Scientist: The target is a bacterial RiboL-PSP-HEPN domain-containing protein.

Target sequence: MQIDINNFQPFQHDKQESKNQLINFARTQDVSKVEGVFTATLIYTNLVDYLAKHLLENLRKMVCIDTYKRFGGVFYYDPNNQRINLSLGELCNNLDHFDFPDKKDLMENLRKFSKLRNQIMHNLMQLDLTNNAAQFEQDLKNVSALAEEVLLKYNIIVRGVTTVWQVANNPQQ

Starting minibinder: SKRELFKRFLRDPARFSPEEVAFFEEAADYLIKYNLAGTMQEEISKELDPEGRKALKRFFERMERRARRR

In silico complex, binder last:
């Protein structure tokens, strides 16, 4: 599907209901069991990865359209033909090239989330849950708080970026 | 089209005015700023023969070196 350069609206496919459903599912997991800890961690990972990827996809689309408008299509390509298959660390490195509101706080939370998520997954393979239940409970509490803060910052960023885009590209001006 | 002019520029840059060269270089700087130069090279390479691909690679390597010196 080719982007309509004149009518592009960023973040049109922002799956708000799916995000709420994922959070609710993660909150219902039995964290006294390995499978519950594992499943909750994976759900938060899926959410955070989606948010970072979706932000990057839309920022790239905006730059792609702006490049076309500024330089007459010298370097235009259809960004829907480029699939993002990046780790969270790679997503962060790519996001660093863009400017958006609350960037510093978002990037810090993404990097902290990645580190703590890796720690939890490693510890599930190396440590006995029964003898380490308090540590896993605290780490899950911390990683869920990070994921929910990432979602909060993401929503603020999306609203801010969308507003700036609409003002700049309002056909009535 | 500007894409076709750029492809001719890669083949014979001496035929282009300083203003035309600056236009292509400004466009490349914009992509480099957002880390999109690699993606764009992949897409344009599909439209070029081996000699054009070498020229494209040299152009973006020069532009990336210039950007790092700033």
């Amino acid at each position: 599907m080719q982007i309509d350069i004149n009518n592009f609206q960023p973040f049109q496919h922002d799956k708000q209901e799916s995000k709420n459903q994922l959070i609710n599912f993660a909150r219902t997991q039995d964290v006294s069991k390995v499978e519950g800890v594992f499943t909750a961690t994976l759900i938060y990972t899926n959410l955070v990865d989606y948010l970072a990827k979706h932000l990057l996809e839309n920022l790239r689309k905006m730059v792609c359209i702006d490049t076309y408008k500024r330089f007459g299509g010298v370097f235009y390509y259809d960004p829907n033909n480029q699939r993002i298959n990046l780790s969270l660390g790679e997503l962060c490195n790519n996001l660093d090239h863009f400017d958006f509101p609350d960037k510093k706080d978002l990037m810090e939370n993404l990097r902290k989330f990645s580190k703590l998520r890796n720690q939890i997954m490693h510890n599930l393979m190396q440590l006995d849950l029964t003898n380490n239940a308090a540590q896993f409970e605290q780490d899950l509490k911390n990683v869920s708080a990070l994921a929910e803060e990432v979602l909060l910052k993401y929503n603020i960023i999306v609203r801010g970026v969308t507003t700036v885009w609409q003002v700049a590209n309002n056909p009535q001006q | 089209s500007k894409r076709e002019l750029f492809k001719r520029f890669l083949r014979d840059p001496a035929r282009f005015s300083p203003e035309e060269v600056a236009f292509f270089e400004e466009a490349a700087d914009y992509l480099i700023k957002y880390n999109l130069a690699g993606t764009m090279q992949e897409e344009i390479s599909k439209e070029l023969d081996p000699e054009g691909r070498k020229a494209l690679k040299r152009f973006f390597e020069r532009m990336e070196r210039r950007a790092r010196r700033r």

Colleague: Every structure and binding outcome here is computed rather than measured.

Scientist: What happens with R3K, F23I and E26L in the binder?

Colleague: Predicted affinity decreases sharply. In the starting design, R3 on helix 1 hydrogen-bonds to the backbone of the target's V74 and Y76, while F23 and E26 on helix 2 rest against the target's F71. The variant has no reliable modelled placement, so its contacts are unknown. Lysine offers fewer hydrogen-bonding options than arginine, and isoleucine lacks a ring to lay against F71, but no single change can be blamed. The starting design remains our template.

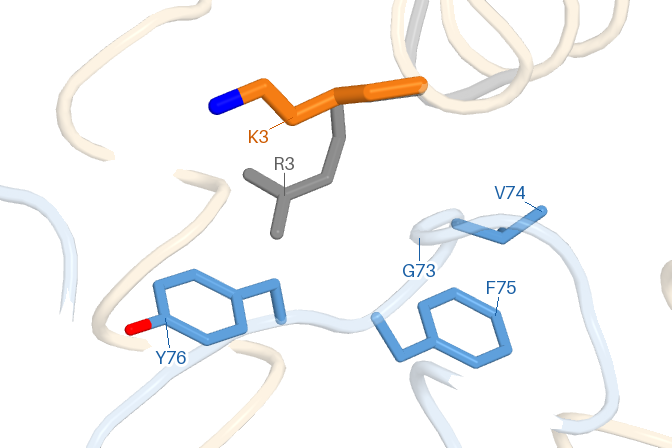
R3K beside target residues G73, V74, F75 and Y76, with the old side chain in gray, the new one in orange and the target in blue. Only one of the repeated predictions is pictured each time, with dashes for its possible hydrogen bonds; some don't hold up in repeat predictions, and the text doesn't count them.

Scientist: And N35S, in the loop after helix 2?

Colleague: That is expected to reduce affinity, so the template stands. N35 hydrogen-bonds to the target's N94 and lies against H97. Serine keeps the H97 contact but loses the bond, probably because it is shorter. The binder's K33 backbone also loses its hydrogen bond to H97, and E43 its bond to the target's Q82, so the cost may extend beyond the loop.

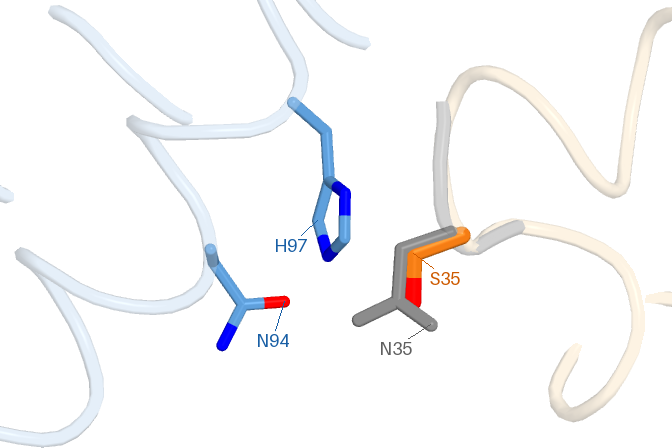
N35S with target residues N94 and H97.

Scientist: How about F23M, E26L and L31F, all on helix 2?

Colleague: Predicted affinity decreases, and none is kept. M23 and L26 still touch the target's F71, and M23 reaches V74 as well. F31 retains the leucine's contact with the target's F75 and adds T67. These nonpolar side chains look suited to a largely hydrophobic surface, so the contacts don't explain the decline.

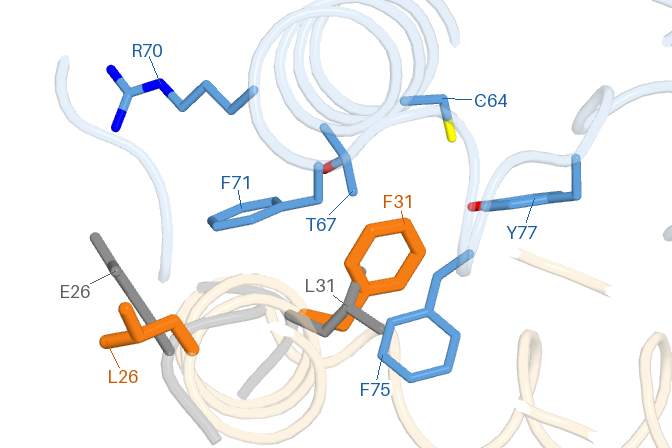
L31F and E26L near target residues T67, R70, F71, F75 and Y77.

Scientist: What does M40A do on helix 3?

Colleague: It is expected to enhance affinity, and this variant becomes the template. Methionine lies against the target's F75, Y76 and Y77, whereas alanine only grazes F75 and Y77. Meanwhile, the binder's A28 gains contact with F75. My inference is that the long side chain crowds this aromatic loop, and that trimming it lets the neighbouring helices settle around the rings.

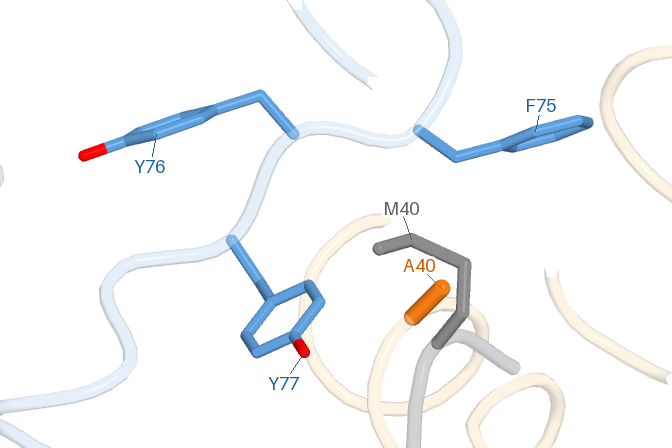
M40A with target residues F75, Y76 and Y77.

Scientist: Next come A27K, L36E and E42A.

Colleague: Predicted affinity falls steeply, and we keep the template. There, A27 on helix 2 sits against the target's F71 and F75. On helix 3, L36 contacts the target's R60, V63 and Y77, while E42 just brushes Q82. The variant cannot be placed on the target with confidence. Burying charges at the two hydrophobic positions is a plausible cause, since charged groups are costly to take out of water, but the changes aren't separated.

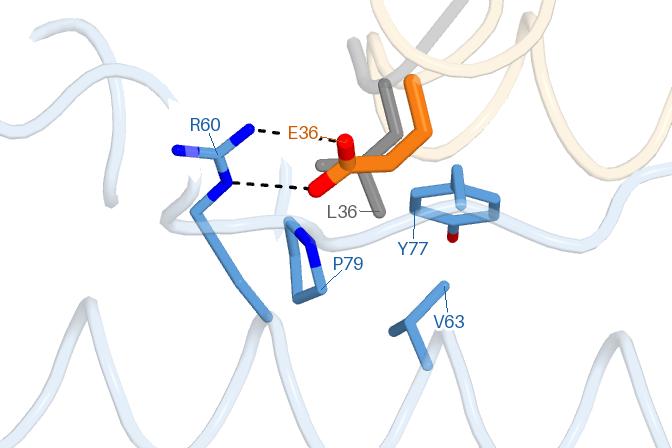
L36E with target residues R60, V63, Y77 and P79.

Scientist: What about I44L, further along helix 3?

Colleague: Predicted affinity is essentially unchanged. Leucine meets the target's F75 just as isoleucine does, although the binder's F23 loses a contact with V74. The ring seems to accept either branching pattern in a hydrophobic side chain of this size. The template retains I44.

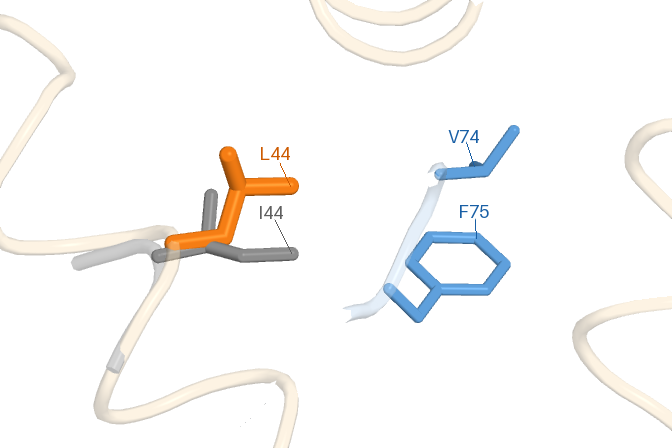
I44L with target residues V74 and F75.

Scientist: And T39Q, on the same helix?

Colleague: No appreciable shift in affinity is expected, so it isn't adopted here. Threonine touches the target's Y77 and Q82. Glutamine stays against Y77 and hydrogen-bonds to it, but gives up Q82, and the binder's F23 again loses V74. The gain and the losses may roughly cancel.

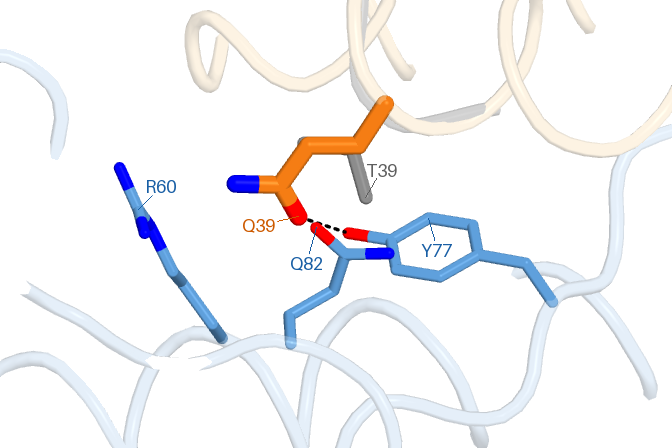
T39Q with target residues R60, Y77 and Q82.

Scientist: Suppose we combine R3Q and F6Y on helix 1 with L36V on helix 3.

Colleague: The combination is expected to reduce affinity, and the template is unchanged. Q3 only skims the target's loop, without arginine's hydrogen bonds to the V74 and Y76 backbone. Y6 preserves the phenylalanine's contacts with V74 and F75. The shorter V36 holds on to the target's Y77 but no longer reaches R60 or V63.

Elsewhere, the binder's K33 gains a salt bridge to the target's D99, while A28 leaves F75 and N35 loses its bond to N94. Lost reach at positions 3 and 36 could account for the result, though neither change is isolated.

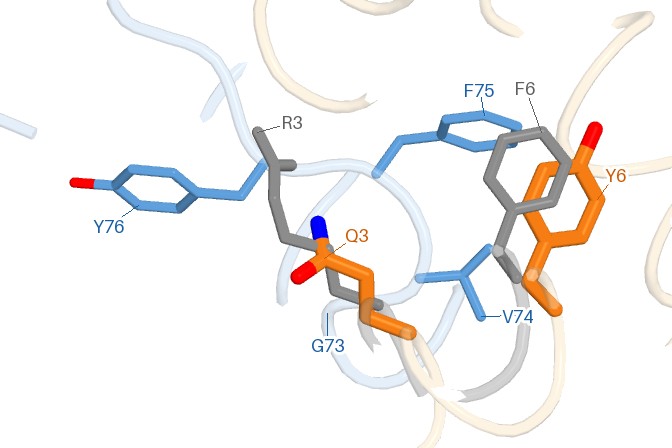
R3Q and F6Y beside target residues G73, V74, F75 and Y76.

Scientist: How do Y30R and Y34I on helix 2 fare with E43L on helix 3?

Colleague: There is a large decrease in predicted affinity, so all are set aside. Y30 lies across the target's V63, T67, R70 and F71 and hydrogen-bonds to D66. Arginine forms a salt bridge with D66 and a hydrogen bond to T67, but loses V63 and brings its positive charge close to the target's R70. I34 keeps the tyrosine's contacts with the target's V63 and F98. L43 stays on Y77 but cannot make glutamate's hydrogen bond to Q82.

The binder's K2 and R3 also lose part of their hold on the target's loop. Charge repulsion and that loosening may both contribute.

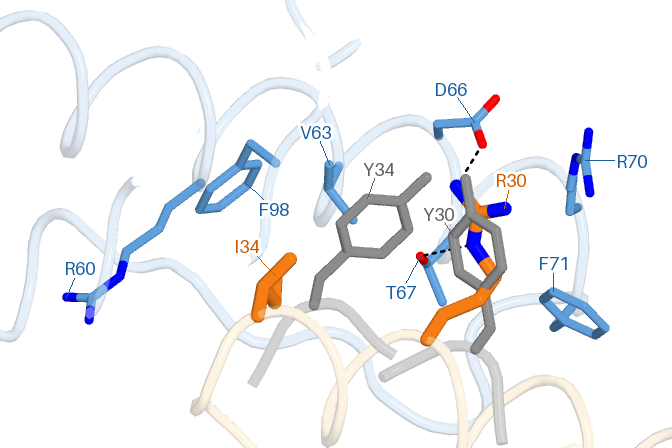
Y30R and Y34I with target residues V63, D66, T67, R70, F71 and F98.

Scientist: What if T39Q comes with Q41E on helix 3 and K54R on helix 4?

Colleague: Predicted affinity increases, and all three enter the template. Q39 rests on the target's Y77, without threonine's Q82 contact or the hydrogen bond seen earlier. Positions 41 and 54 have no persistent target contact before or after, but the binder's F59 now reaches F75. Since T39Q alone is neutral, the other changes probably contribute, perhaps by adjusting how helices 3 and 4 sit. The direct contacts leave the cause open.

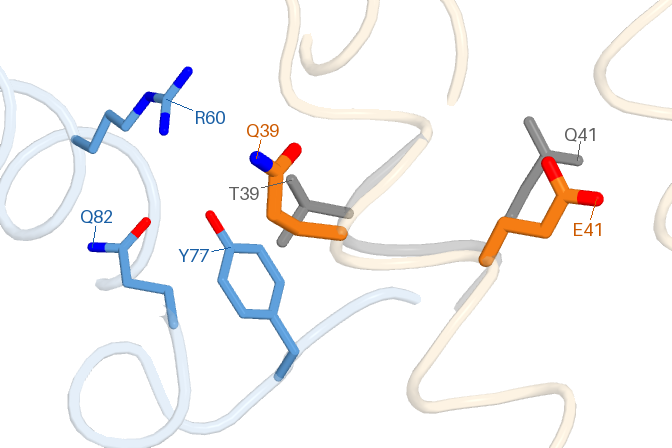
T39Q and Q41E with target residues R60, Y77 and Q82.

Scientist: Does L5Q on helix 1 matter?

Colleague: Predicted affinity holds about level. Neither leucine nor glutamine engages the target steadily, which may be why a polar residue is tolerated. The binder's K2 slips off the target's G72 at no evident cost. We stay with L5.

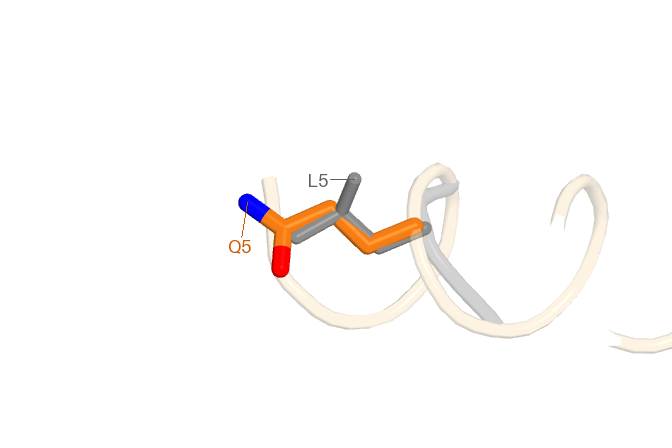
L5Q, with no target residue close enough to be drawn.

Scientist: What about R8A on helix 1, D12E in the following loop and R69A on helix 4?

Colleague: Together they are expected to leave affinity much as it is, and they aren't carried forward. None of these positions has a lasting target contact in either design, which is consistent with the loss of positive charge having so little effect.

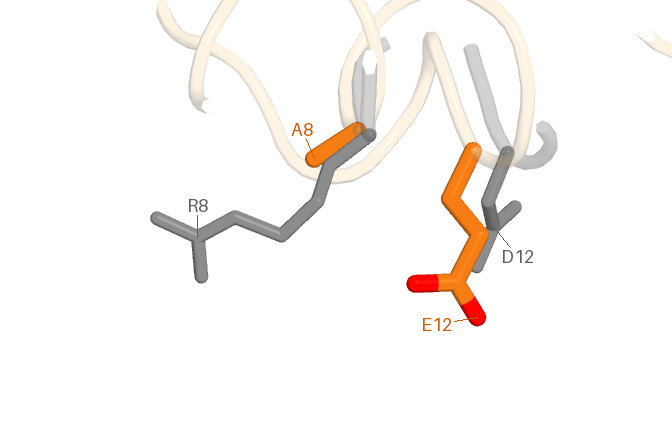
R8A and D12E, with no target residue near enough to show.

Scientist: And Y34W, at the end of helix 2?

Colleague: Tryptophan is expected to reduce affinity, so tyrosine stays. Both touch the target's V63 and F98, and tryptophan adds H97. However, the binder's Y30 loses V63, and the K33 backbone loses its hydrogen bond to H97. The bulkier ring probably makes room for itself at its neighbours' expense.

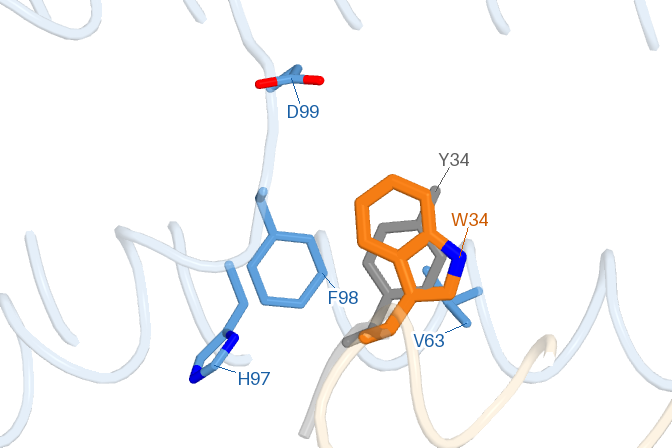
Y34W with target residues V63, H97, F98 and D99.

Scientist: How about R15K, in the loop before helix 2?

Colleague: Predicted affinity hardly moves. The change preserves the positive charge, and neither side chain is in steady contact with the target. The template keeps R15.

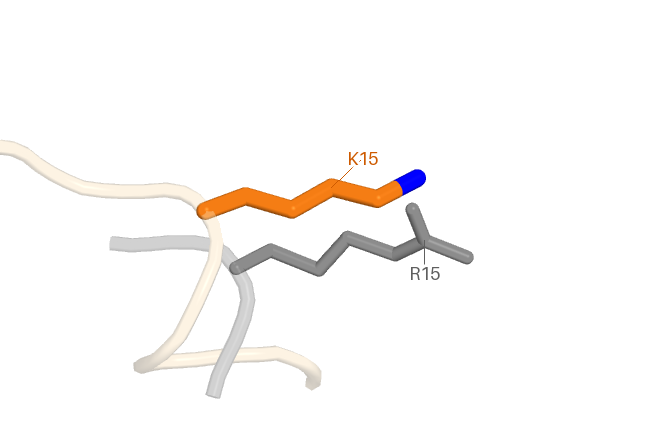
R15K, with no target residue within drawing range.

Scientist: What comes of A28T and Y30A on helix 2, plus E43F on helix 3?

Colleague: This set is expected to enhance affinity, and it becomes the template. T28 touches the target's F75 more lightly than alanine does. A30 gives up the tyrosine's broad contact and its bond to D66, only brushing T67 and F71. F43 replaces glutamate against the target's Y77, putting one aromatic ring beside another.

The binder's L31 and L36 gain contact with Y77, and L36 also reaches P79. In exchange, L31 leaves T67, F59 leaves F75, and N35 loses its bond to N94. Better hydrophobic packing around Y77 may outweigh these losses, but no single change can take the credit.

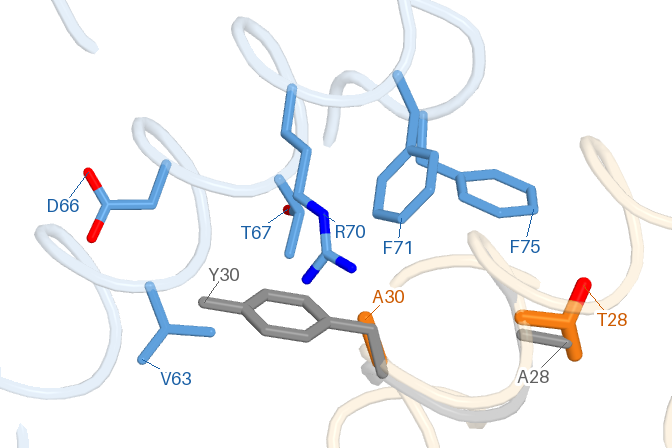
Y30A and A28T with target residues V63, D66, T67, R70, F71 and F75.

Scientist: Which design is best overall?

Colleague: That last variant, whose predicted affinity is far above the starting design's and whose interface is confidently modelled. It carries A28T, Y30A, T39Q, A40 from M40A, Q41E, E43F and K54R.

Final sequence: SKRELFKRFLRDPARFSPEEVAFFEEATDALIKYNLAGQAEEFISKELDPEGRRALKRFFERMERRARRR

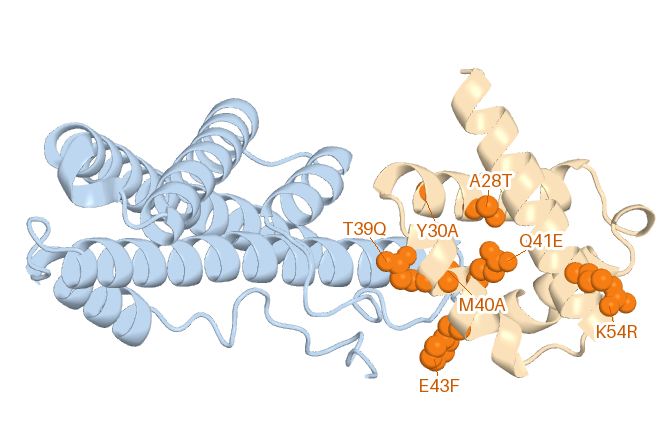
The final complex, with the target in pale blue, the binder in pale orange and the side chains that differ from the start as orange spheres.

Scientist: So what does this target want from a binder?

Colleague: The predictions favor a close, mostly hydrophobic fit around the target's F71, V74, F75 and Y77. The binder's F23 and A27 meet F71, while F6 and F24 cover V74. L31, F60 and isoleucine or leucine at 44 surround F75. L36, Q39 and F43 lie against Y77, with alanine preferred to methionine at 40.

At the edges, the favored designs keep R3 for hydrogen bonds to the target's backbone, Y34 against V63 and F98, and N35 beside H97. Neither N35's bond to N94 nor a large side chain at 30 appears essential.

The predictions argue against tryptophan at 34 and serine at 35. Less certainly, because the changes come in groups, they also discourage charges at 27 and 36, shorter side chains at 3 and 36, and a positive charge at 30 beside the target's R70.